Interviewer: A methionine on a helix, amid mostly polar and charged side chains, marks our site on a bacterial lipoprotein SmpA/OmlA domain-containing protein. The binder is an antibody Fv.

The target sequence: MKRLLMALPLVFIVGCSGFATKTEGTKIKKESVLQIEPGTTTRQMIIDEFGEPSSVKTENGTEKMTYIFKEKKTPSYLGGLVENETRSKEETKTLEVTISDDVVRTFRFKSAEE

The starting antibody: VH: QVQLQESGPGLVKPSETLSLTCTVSGFPFKNPIIHWVRQAPGKGLEWLGVISNSGDSNYNTPFTSRLTISVDTSKNQFSLKLSSVTAADTAVYYCARELFSYLDHWGQGTLVTVSS VL: EIVLTQSPDFQSVTPKEKVTITCRASQSVDKSLHWYQQKPDQSPKLLIKHASKLESGIPSRFSGSGSGTDFTLTINSLEAEDAATYYCQQNDDGILTFGQGTKLEIK

Structure prediction before any mutation:
């Protein structure tokens, strides 16, 4: 892996002018996840807050709604004209919500990078 | 029924501390998040701060030096103290419950007048 | 701080007409923009959550739209009871701001 995005002096390695940001899915706010209360939060409240799920699976009368948000930041240079894909970083946030009788029973939230 | 009720003295002298209590009941959720919002006569809504049931709080920047918001979880009571008040602090003070990012329940409000 | 600017500040309208109120955010708030109605001498009441989701018990003549920075509250076929001040609100990681309000008067 090259630490050099441009054939320039090392002292200006951090000459990145910014990031090219690419997102997929709806942003999952951690503070909203912390407000989910099993036994109390309803299916409709989840949809109102987080939108339509990325996928829905039903198993034995229990519905699992999965929300996936991905954000990829790629270093860019020269006002965004040049991008270094080998140094890109991707963060994935996943919220899984298990629902029975229109009420949340369990939920799981995880955040992974790279 | 979800209910929020503000209480406290309606008249406060300049330079003293304004102290209010919000009593919360009827929530199906165990961990309420409570905001304080005020409205000067004839003016718009002004956010003061927020506190969670765990005691985590945020204050609106102009108030950070004068404002304290606290919670007594055993009584479901949320308190506001605003020190060194002036006539500009005359307002109706509301407490309101946050659900996710919006305020779905509001107290009736209490008028606090700062006057000599 | 995210500043919310409403337009207009004041509007006087005849019953049965359509009313449009706008809210512009200084930065993107995605769909985390909420609308409140405050009738004279009453507490604010939630009307619209997440830009477009009608709160339970609110008449269907109210609707909301928008995402990012530009949002609209619409009242179709205005009724006399809709005379109130309307506020938009955003929540940025526990820090709230309100628009300055739009006062709606019925002729």

Numbering runs sequentially along each chain, without an antibody scheme. What are the answers based on?

Designer: Every structure and effect here comes from computational prediction, not measurement.

Interviewer: The first step is heavy-chain F29N, in CDR-H1, where the phenylalanine rests against target E37, T40 and M45. Does the antibody hold on any differently?

Designer: Yes, it is predicted to lose hold, and the variant has no reliable placement. A small, polar asparagine probably cannot cover the methionine as the ring does.

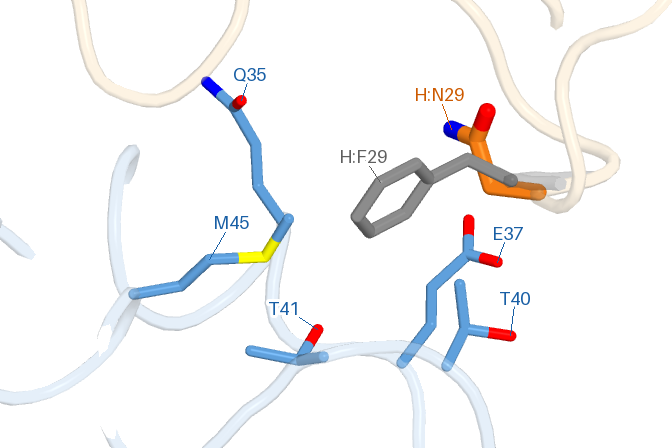
Heavy-chain F29N overlaid on the earlier pose near target E37, T40 and M45, with the old side chain gray, the new orange and target residues blue. Here and below, any dashes link polar atoms that lie close in one sampled model; the text goes by what most predictions agree on, which may be fewer bonds.

Interviewer: Heavy-chain F100, in CDR-H3, lies against target S32, Q35, M45 and E49, and its backbone hydrogen-bonds to Q35. Which way does F100L push binding?

Designer: Downward, in the prediction, leaving the pose uncertain. Leucine is also hydrophobic, so the ring's size and flatness may matter.

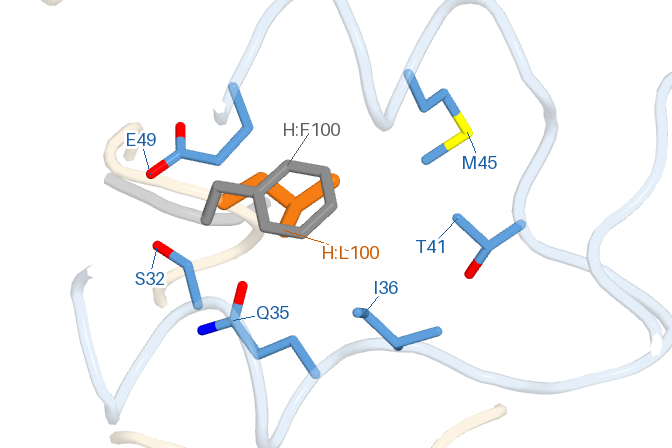
Heavy-chain F100L beside target S32, Q35, M45 and E49.

Interviewer: Heavy-chain P28, in CDR-H1, touches target T40. Does P28R bind more tightly than the current lead?

Designer: No, less tightly as modelled, with no trustworthy contacts to inspect. Proline restricts the backbone and may help position its neighbor, heavy-chain F29.

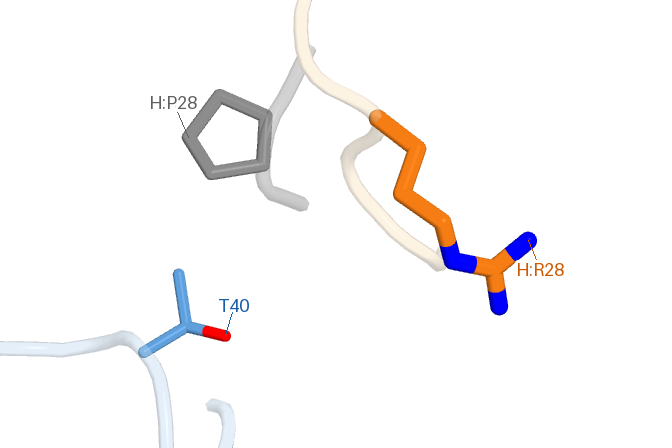
Heavy-chain P28R overlaid on the earlier pose near target T40.

Interviewer: Heavy-chain P28N/F29S/F100Y changes all those positions, facing target T40, M45 and Q35 among others. I'm curious whether the target is bound more firmly.

Designer: No, less firmly by prediction, and the arrangement is unresolved. Added polarity may spoil the packing, but no single mutation can be blamed.

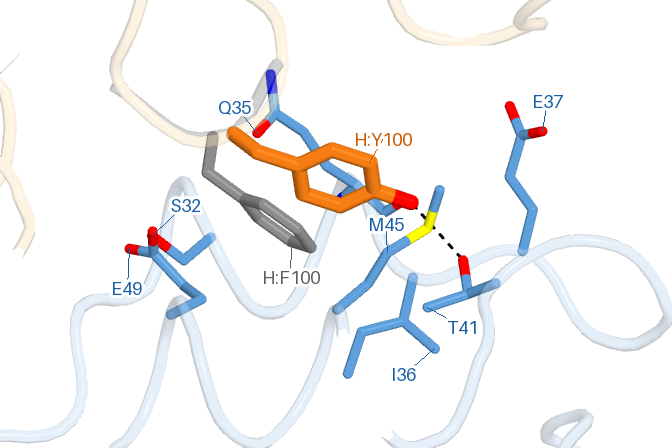
Heavy-chain F100Y among target S32, Q35, M45 and E49.

Interviewer: Next is heavy-chain F29K/E98H with light-chain S32D. Heavy-chain F29 covers target M45, heavy-chain E98 hydrogen-bonds to target Q35, and light-chain S32 to target K29. Which direction does binding move?

Designer: Downward, as computed, without a dependable pose. A charged lysine may suit the methionine poorly, though the mutations' effects cannot be separated.

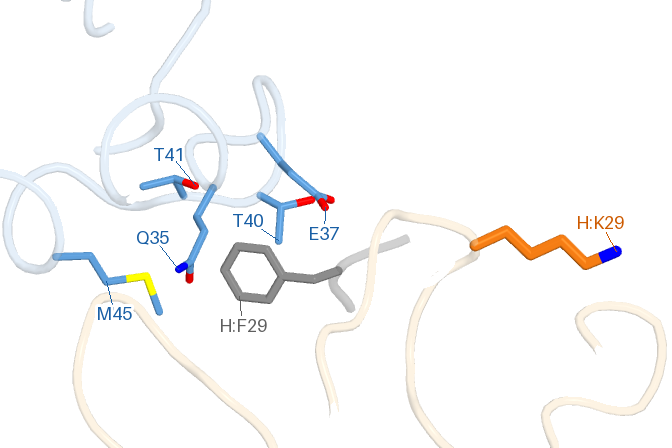
Heavy-chain F29K overlaid on the earlier pose near target E37, T40 and M45.

Interviewer: Heavy-chain F29Y adds a hydroxyl to the ring lying on target E37, T40 and M45. Does the hold change?

Designer: Yes, the predicted hold weakens, and the placement is unclear. In this design, the hydroxyl may be awkward to accommodate.

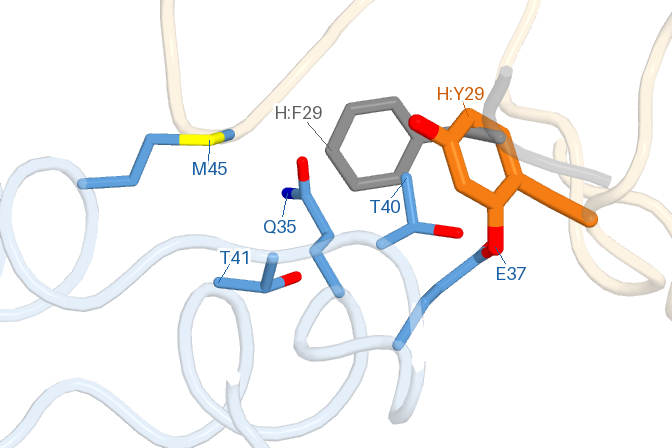
Heavy-chain F29Y beside target E37, T40 and M45.

Interviewer: Heavy-chain F29I/L99V/F100L replaces both rings on target M45 and shortens a leucine that brushes target Q35 and M45. In which direction does that push binding?

Designer: Downward, in the prediction, with no settled pose. All the replacements are hydrophobic but smaller, which suggests that greasiness alone is not enough. The starting antibody remains the current lead.

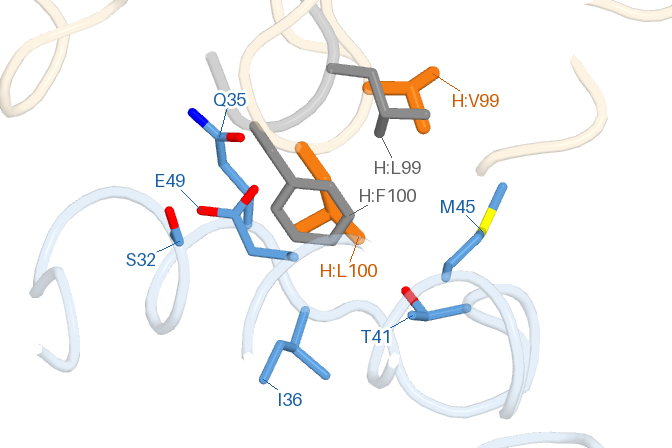
Heavy-chain L99V/F100L near target S32, Q35, M45 and E49.

Interviewer: Light-chain N91, in CDR-L3, only grazes target K29. Does N91L bind more tightly than the current lead?

Designer: Yes, more tightly as modelled, so it is carried forward. The leucine makes no consistent target contact, while heavy-chain N31 gains a hydrogen bond to target E37. The benefit may be indirect; local contacts don't explain it.

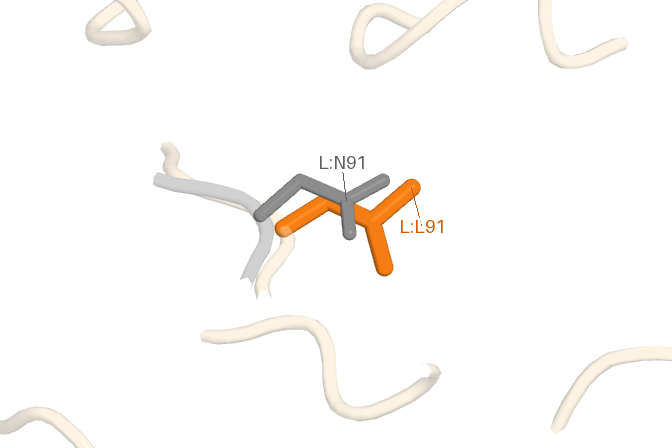
Light-chain N91L, with no target residue close enough to be drawn.

Interviewer: Heavy-chain L99, in CDR-H3, makes only glancing contact with target Q35 and M45. Does L99S leave the target bound more firmly?

Designer: No, far less firmly by prediction, and the antibody cannot be placed with confidence. Such light contacts hardly account for so large a loss. Hydrophobic bulk here may support the loop carrying heavy-chain F100.

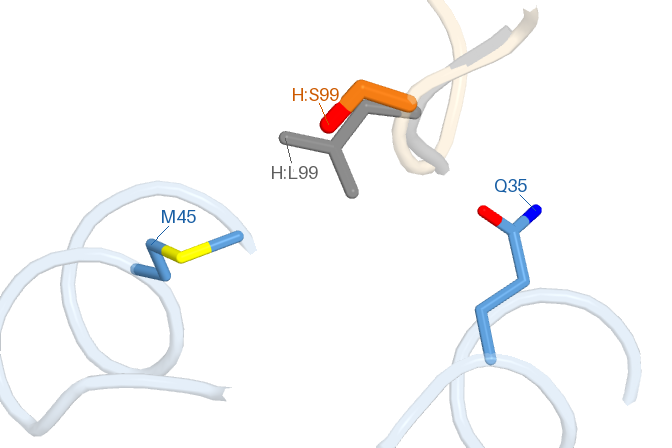
Heavy-chain L99S beside target Q35 and M45.

Interviewer: Next door, heavy-chain E98 hydrogen-bonds to target Q35. Which direction does binding move with E98L?

Designer: Upward, as computed, and the mutation joins the current lead. Leucine merely skims target Q35. The salt bridge to target D48 passes from light-chain K49 to light-chain K53, and light-chain H50 loses its hydrogen bond to target E49. Perhaps shedding a negative charge near an acidic surface is worth more than the lost bonds.

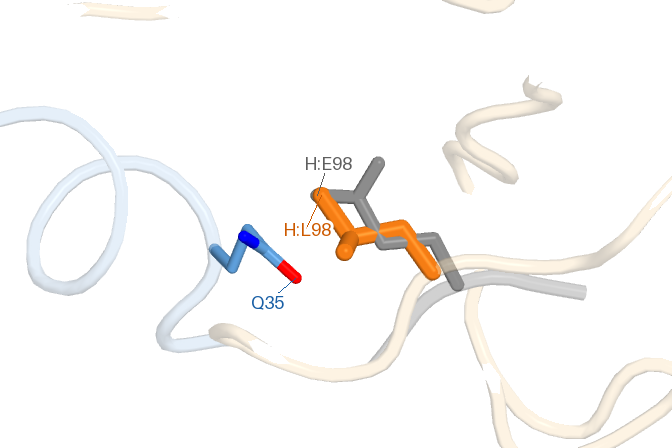
Heavy-chain E98L beside target Q35.

Interviewer: Now take heavy-chain N53R/L99F with light-chain G94N. Heavy-chain N53, in CDR-H2, has no lasting target contact, heavy-chain L99 grazes target Q35, and light-chain G94 brushes target E31. Does the antibody hold on any differently?

Designer: Yes, it is predicted to hold on better, and all three mutations are kept. Heavy-chain F99 settles against target M45, light-chain N94 makes a backbone hydrogen bond to target E31, and heavy-chain R53 finds no regular partner. Heavy-chain N31 gives up its added bond to target E37, and light-chain K53 loses packing against target D48. Covering the methionine with another ring plausibly helps, but no mutation can take the credit alone.

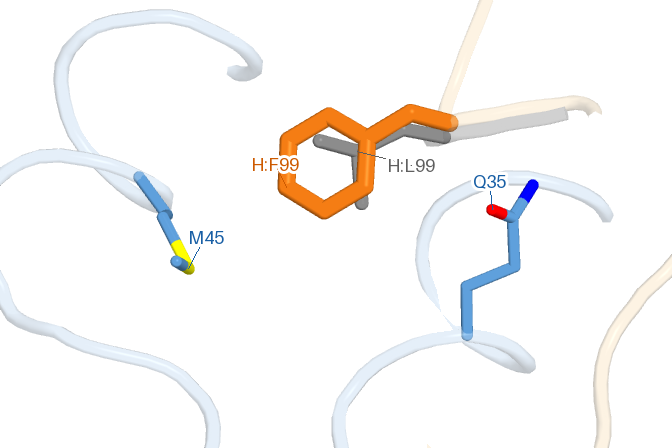
Heavy-chain L99F beside target Q35 and M45.

Interviewer: Heavy-chain I33, in CDR-H1, leans on target Q35. Which way does I33P push binding?

Designer: Nowhere much; predicted binding stays put, and the current lead keeps isoleucine. Proline also rests on target Q35, so either nonpolar side chain seems adequate. Light-chain K53 regains its packing on target D48, and light-chain D92 no longer sits close to the like-charged target E31, without a clear net benefit.

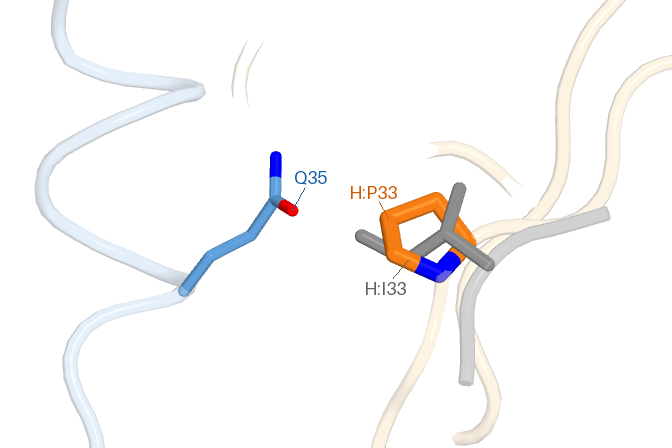
Heavy-chain I33P beside target Q35.

Interviewer: Heavy-chain F100 now lies against target S32, Q35 and E49, keeping its backbone bond to Q35. Does F100H bind more tightly than the current lead?

Designer: No, far less tightly as modelled, and no convincing pose emerges. Histidine is flat but smaller and more polar, so this position appears to need a large, nonpolar face.

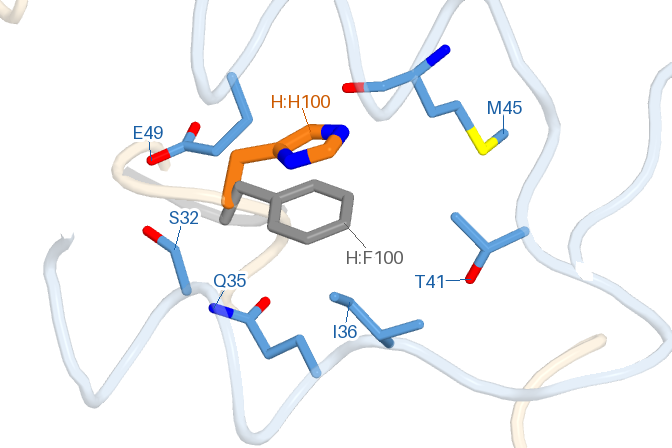
Heavy-chain F100H among target S32, Q35, M45 and E49.

Interviewer: Consider heavy-chain L98Q/F100T with light-chain D93K. Heavy-chain L98 skims target Q35, heavy-chain F100 covers target S32, Q35 and E49, and light-chain D93 makes a backbone hydrogen bond to target E31. Is the target bound more firmly?

Designer: No, far less firmly by prediction, with the new contacts unknown. Losing the ring is a reasonable suspect, given the single mutations there. Whether lysine by itself would suit the acidic target E31 remains open.

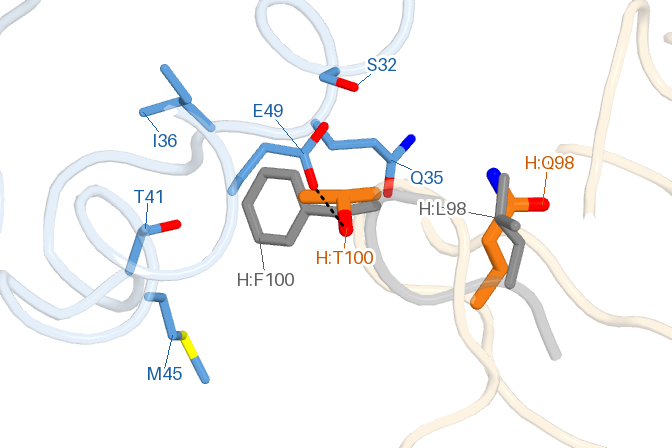
Heavy-chain L98Q/F100T near target S32, Q35, M45 and E49.

Interviewer: Heavy-chain F29Y comes up again, now in the current lead, where the phenylalanine still meets target E37, T40 and M45. Which direction does binding move?

Designer: It stays about flat, as computed, and phenylalanine is retained. Tyrosine touches target E37 and T40 but not M45, and heavy-chain N31 loses its backbone bond to target E37. Light-chain K53 gains packing on target D48, while light-chain D93 approaches the like-charged target E31. This mutation hurt the starting design, so the improved interface may be more forgiving, perhaps because heavy-chain F99 now covers the methionine too.

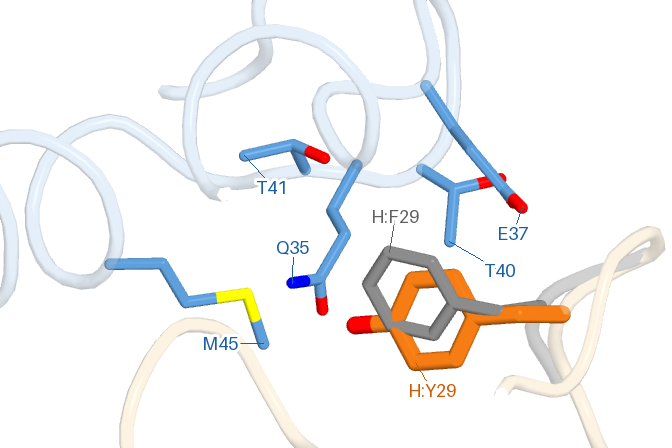
Heavy-chain F29Y near target E37, T40 and M45.

Interviewer: What about heavy-chain F100Q/S101R with light-chain H50K? Heavy-chain F100 contacts target S32, Q35 and E49, and heavy-chain S101 hydrogen-bonds to target E49. Light-chain H50 rests on target D48 and E49, bonding to the backbone of D48. Does the hold change?

Designer: Yes, the predicted hold is far weaker, and the placement is unreliable. Positive charges might seem suited to those acidic residues, but any attraction apparently fails to replace the ring and the close polar fit. The individual effects are not separable.

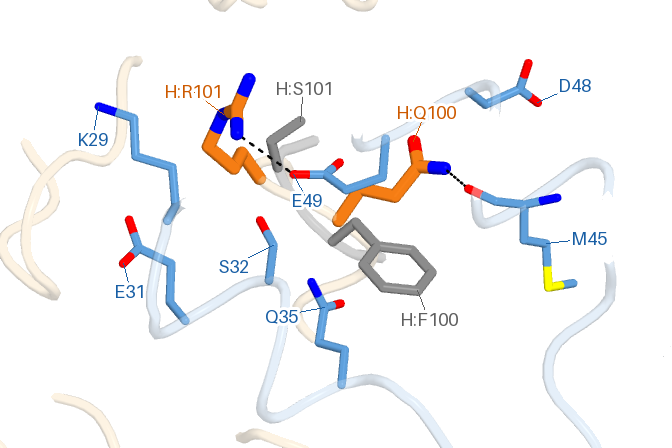
Heavy-chain F100Q/S101R near target Q35, M45, D48 and E49.

Interviewer: Which design comes out best overall?

Designer: The one carrying heavy-chain N53R/E98L/L99F and light-chain N91L/G94N. It is predicted to bind far better than the start, with moderate confidence in the modelled interface.

Its sequence: VH: QVQLQESGPGLVKPSETLSLTCTVSGFPFKNPIIHWVRQAPGKGLEWLGVISRSGDSNYNTPFTSRLTISVDTSKNQFSLKLSSVTAADTAVYYCARLFFSYLDHWGQGTLVTVSS VL: EIVLTQSPDFQSVTPKEKVTITCRASQSVDKSLHWYQQKPDQSPKLLIKHASKLESGIPSRFSGSGSGTDFTLTINSLEAEDAATYYCQQLDDNILTFGQGTKLEIK

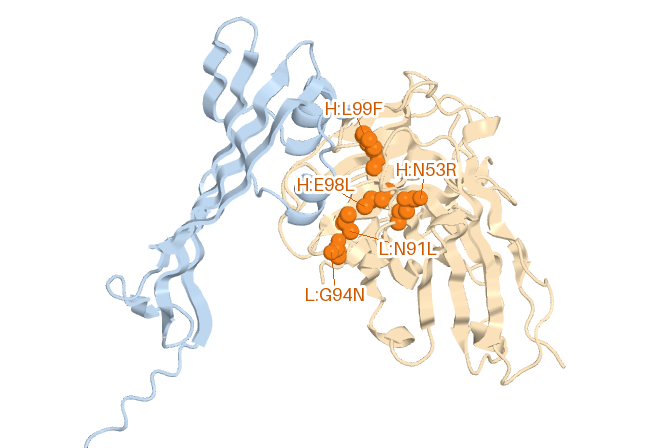
The whole final complex, with the target pale blue, the antibody pale orange and side chains that differ from the start as orange spheres.

Interviewer: So what does this target want from a binder?

Designer: The predictions favor phenylalanines around target Q35 and M45. Heavy-chain F100 is the clearest case, since every variant replacing it fares worse. Heavy-chain position 29 also prefers phenylalanine, tolerating tyrosine only in the improved design. Heavy-chain position 99 seems to need hydrophobic bulk, while 33 accepts isoleucine or proline. Leucine is favored at heavy-chain 98 and light-chain 91, despite little side-chain contact.

Polar contacts surround that core. The backbone of heavy-chain K30 and N31 bonds to target E37, and heavy-chain S101 to target E49. Light-chain H50 and K53 engage target D48, while CDR-L1 and CDR-L3 meet target K27, K29 and E31.

The predictions argue against smaller or strongly polar replacements for the rings, serine at heavy-chain 99, and arginine in place of heavy-chain P28. Although the site is acidic, they give no support to trading its hydrophobic packing for positive charge.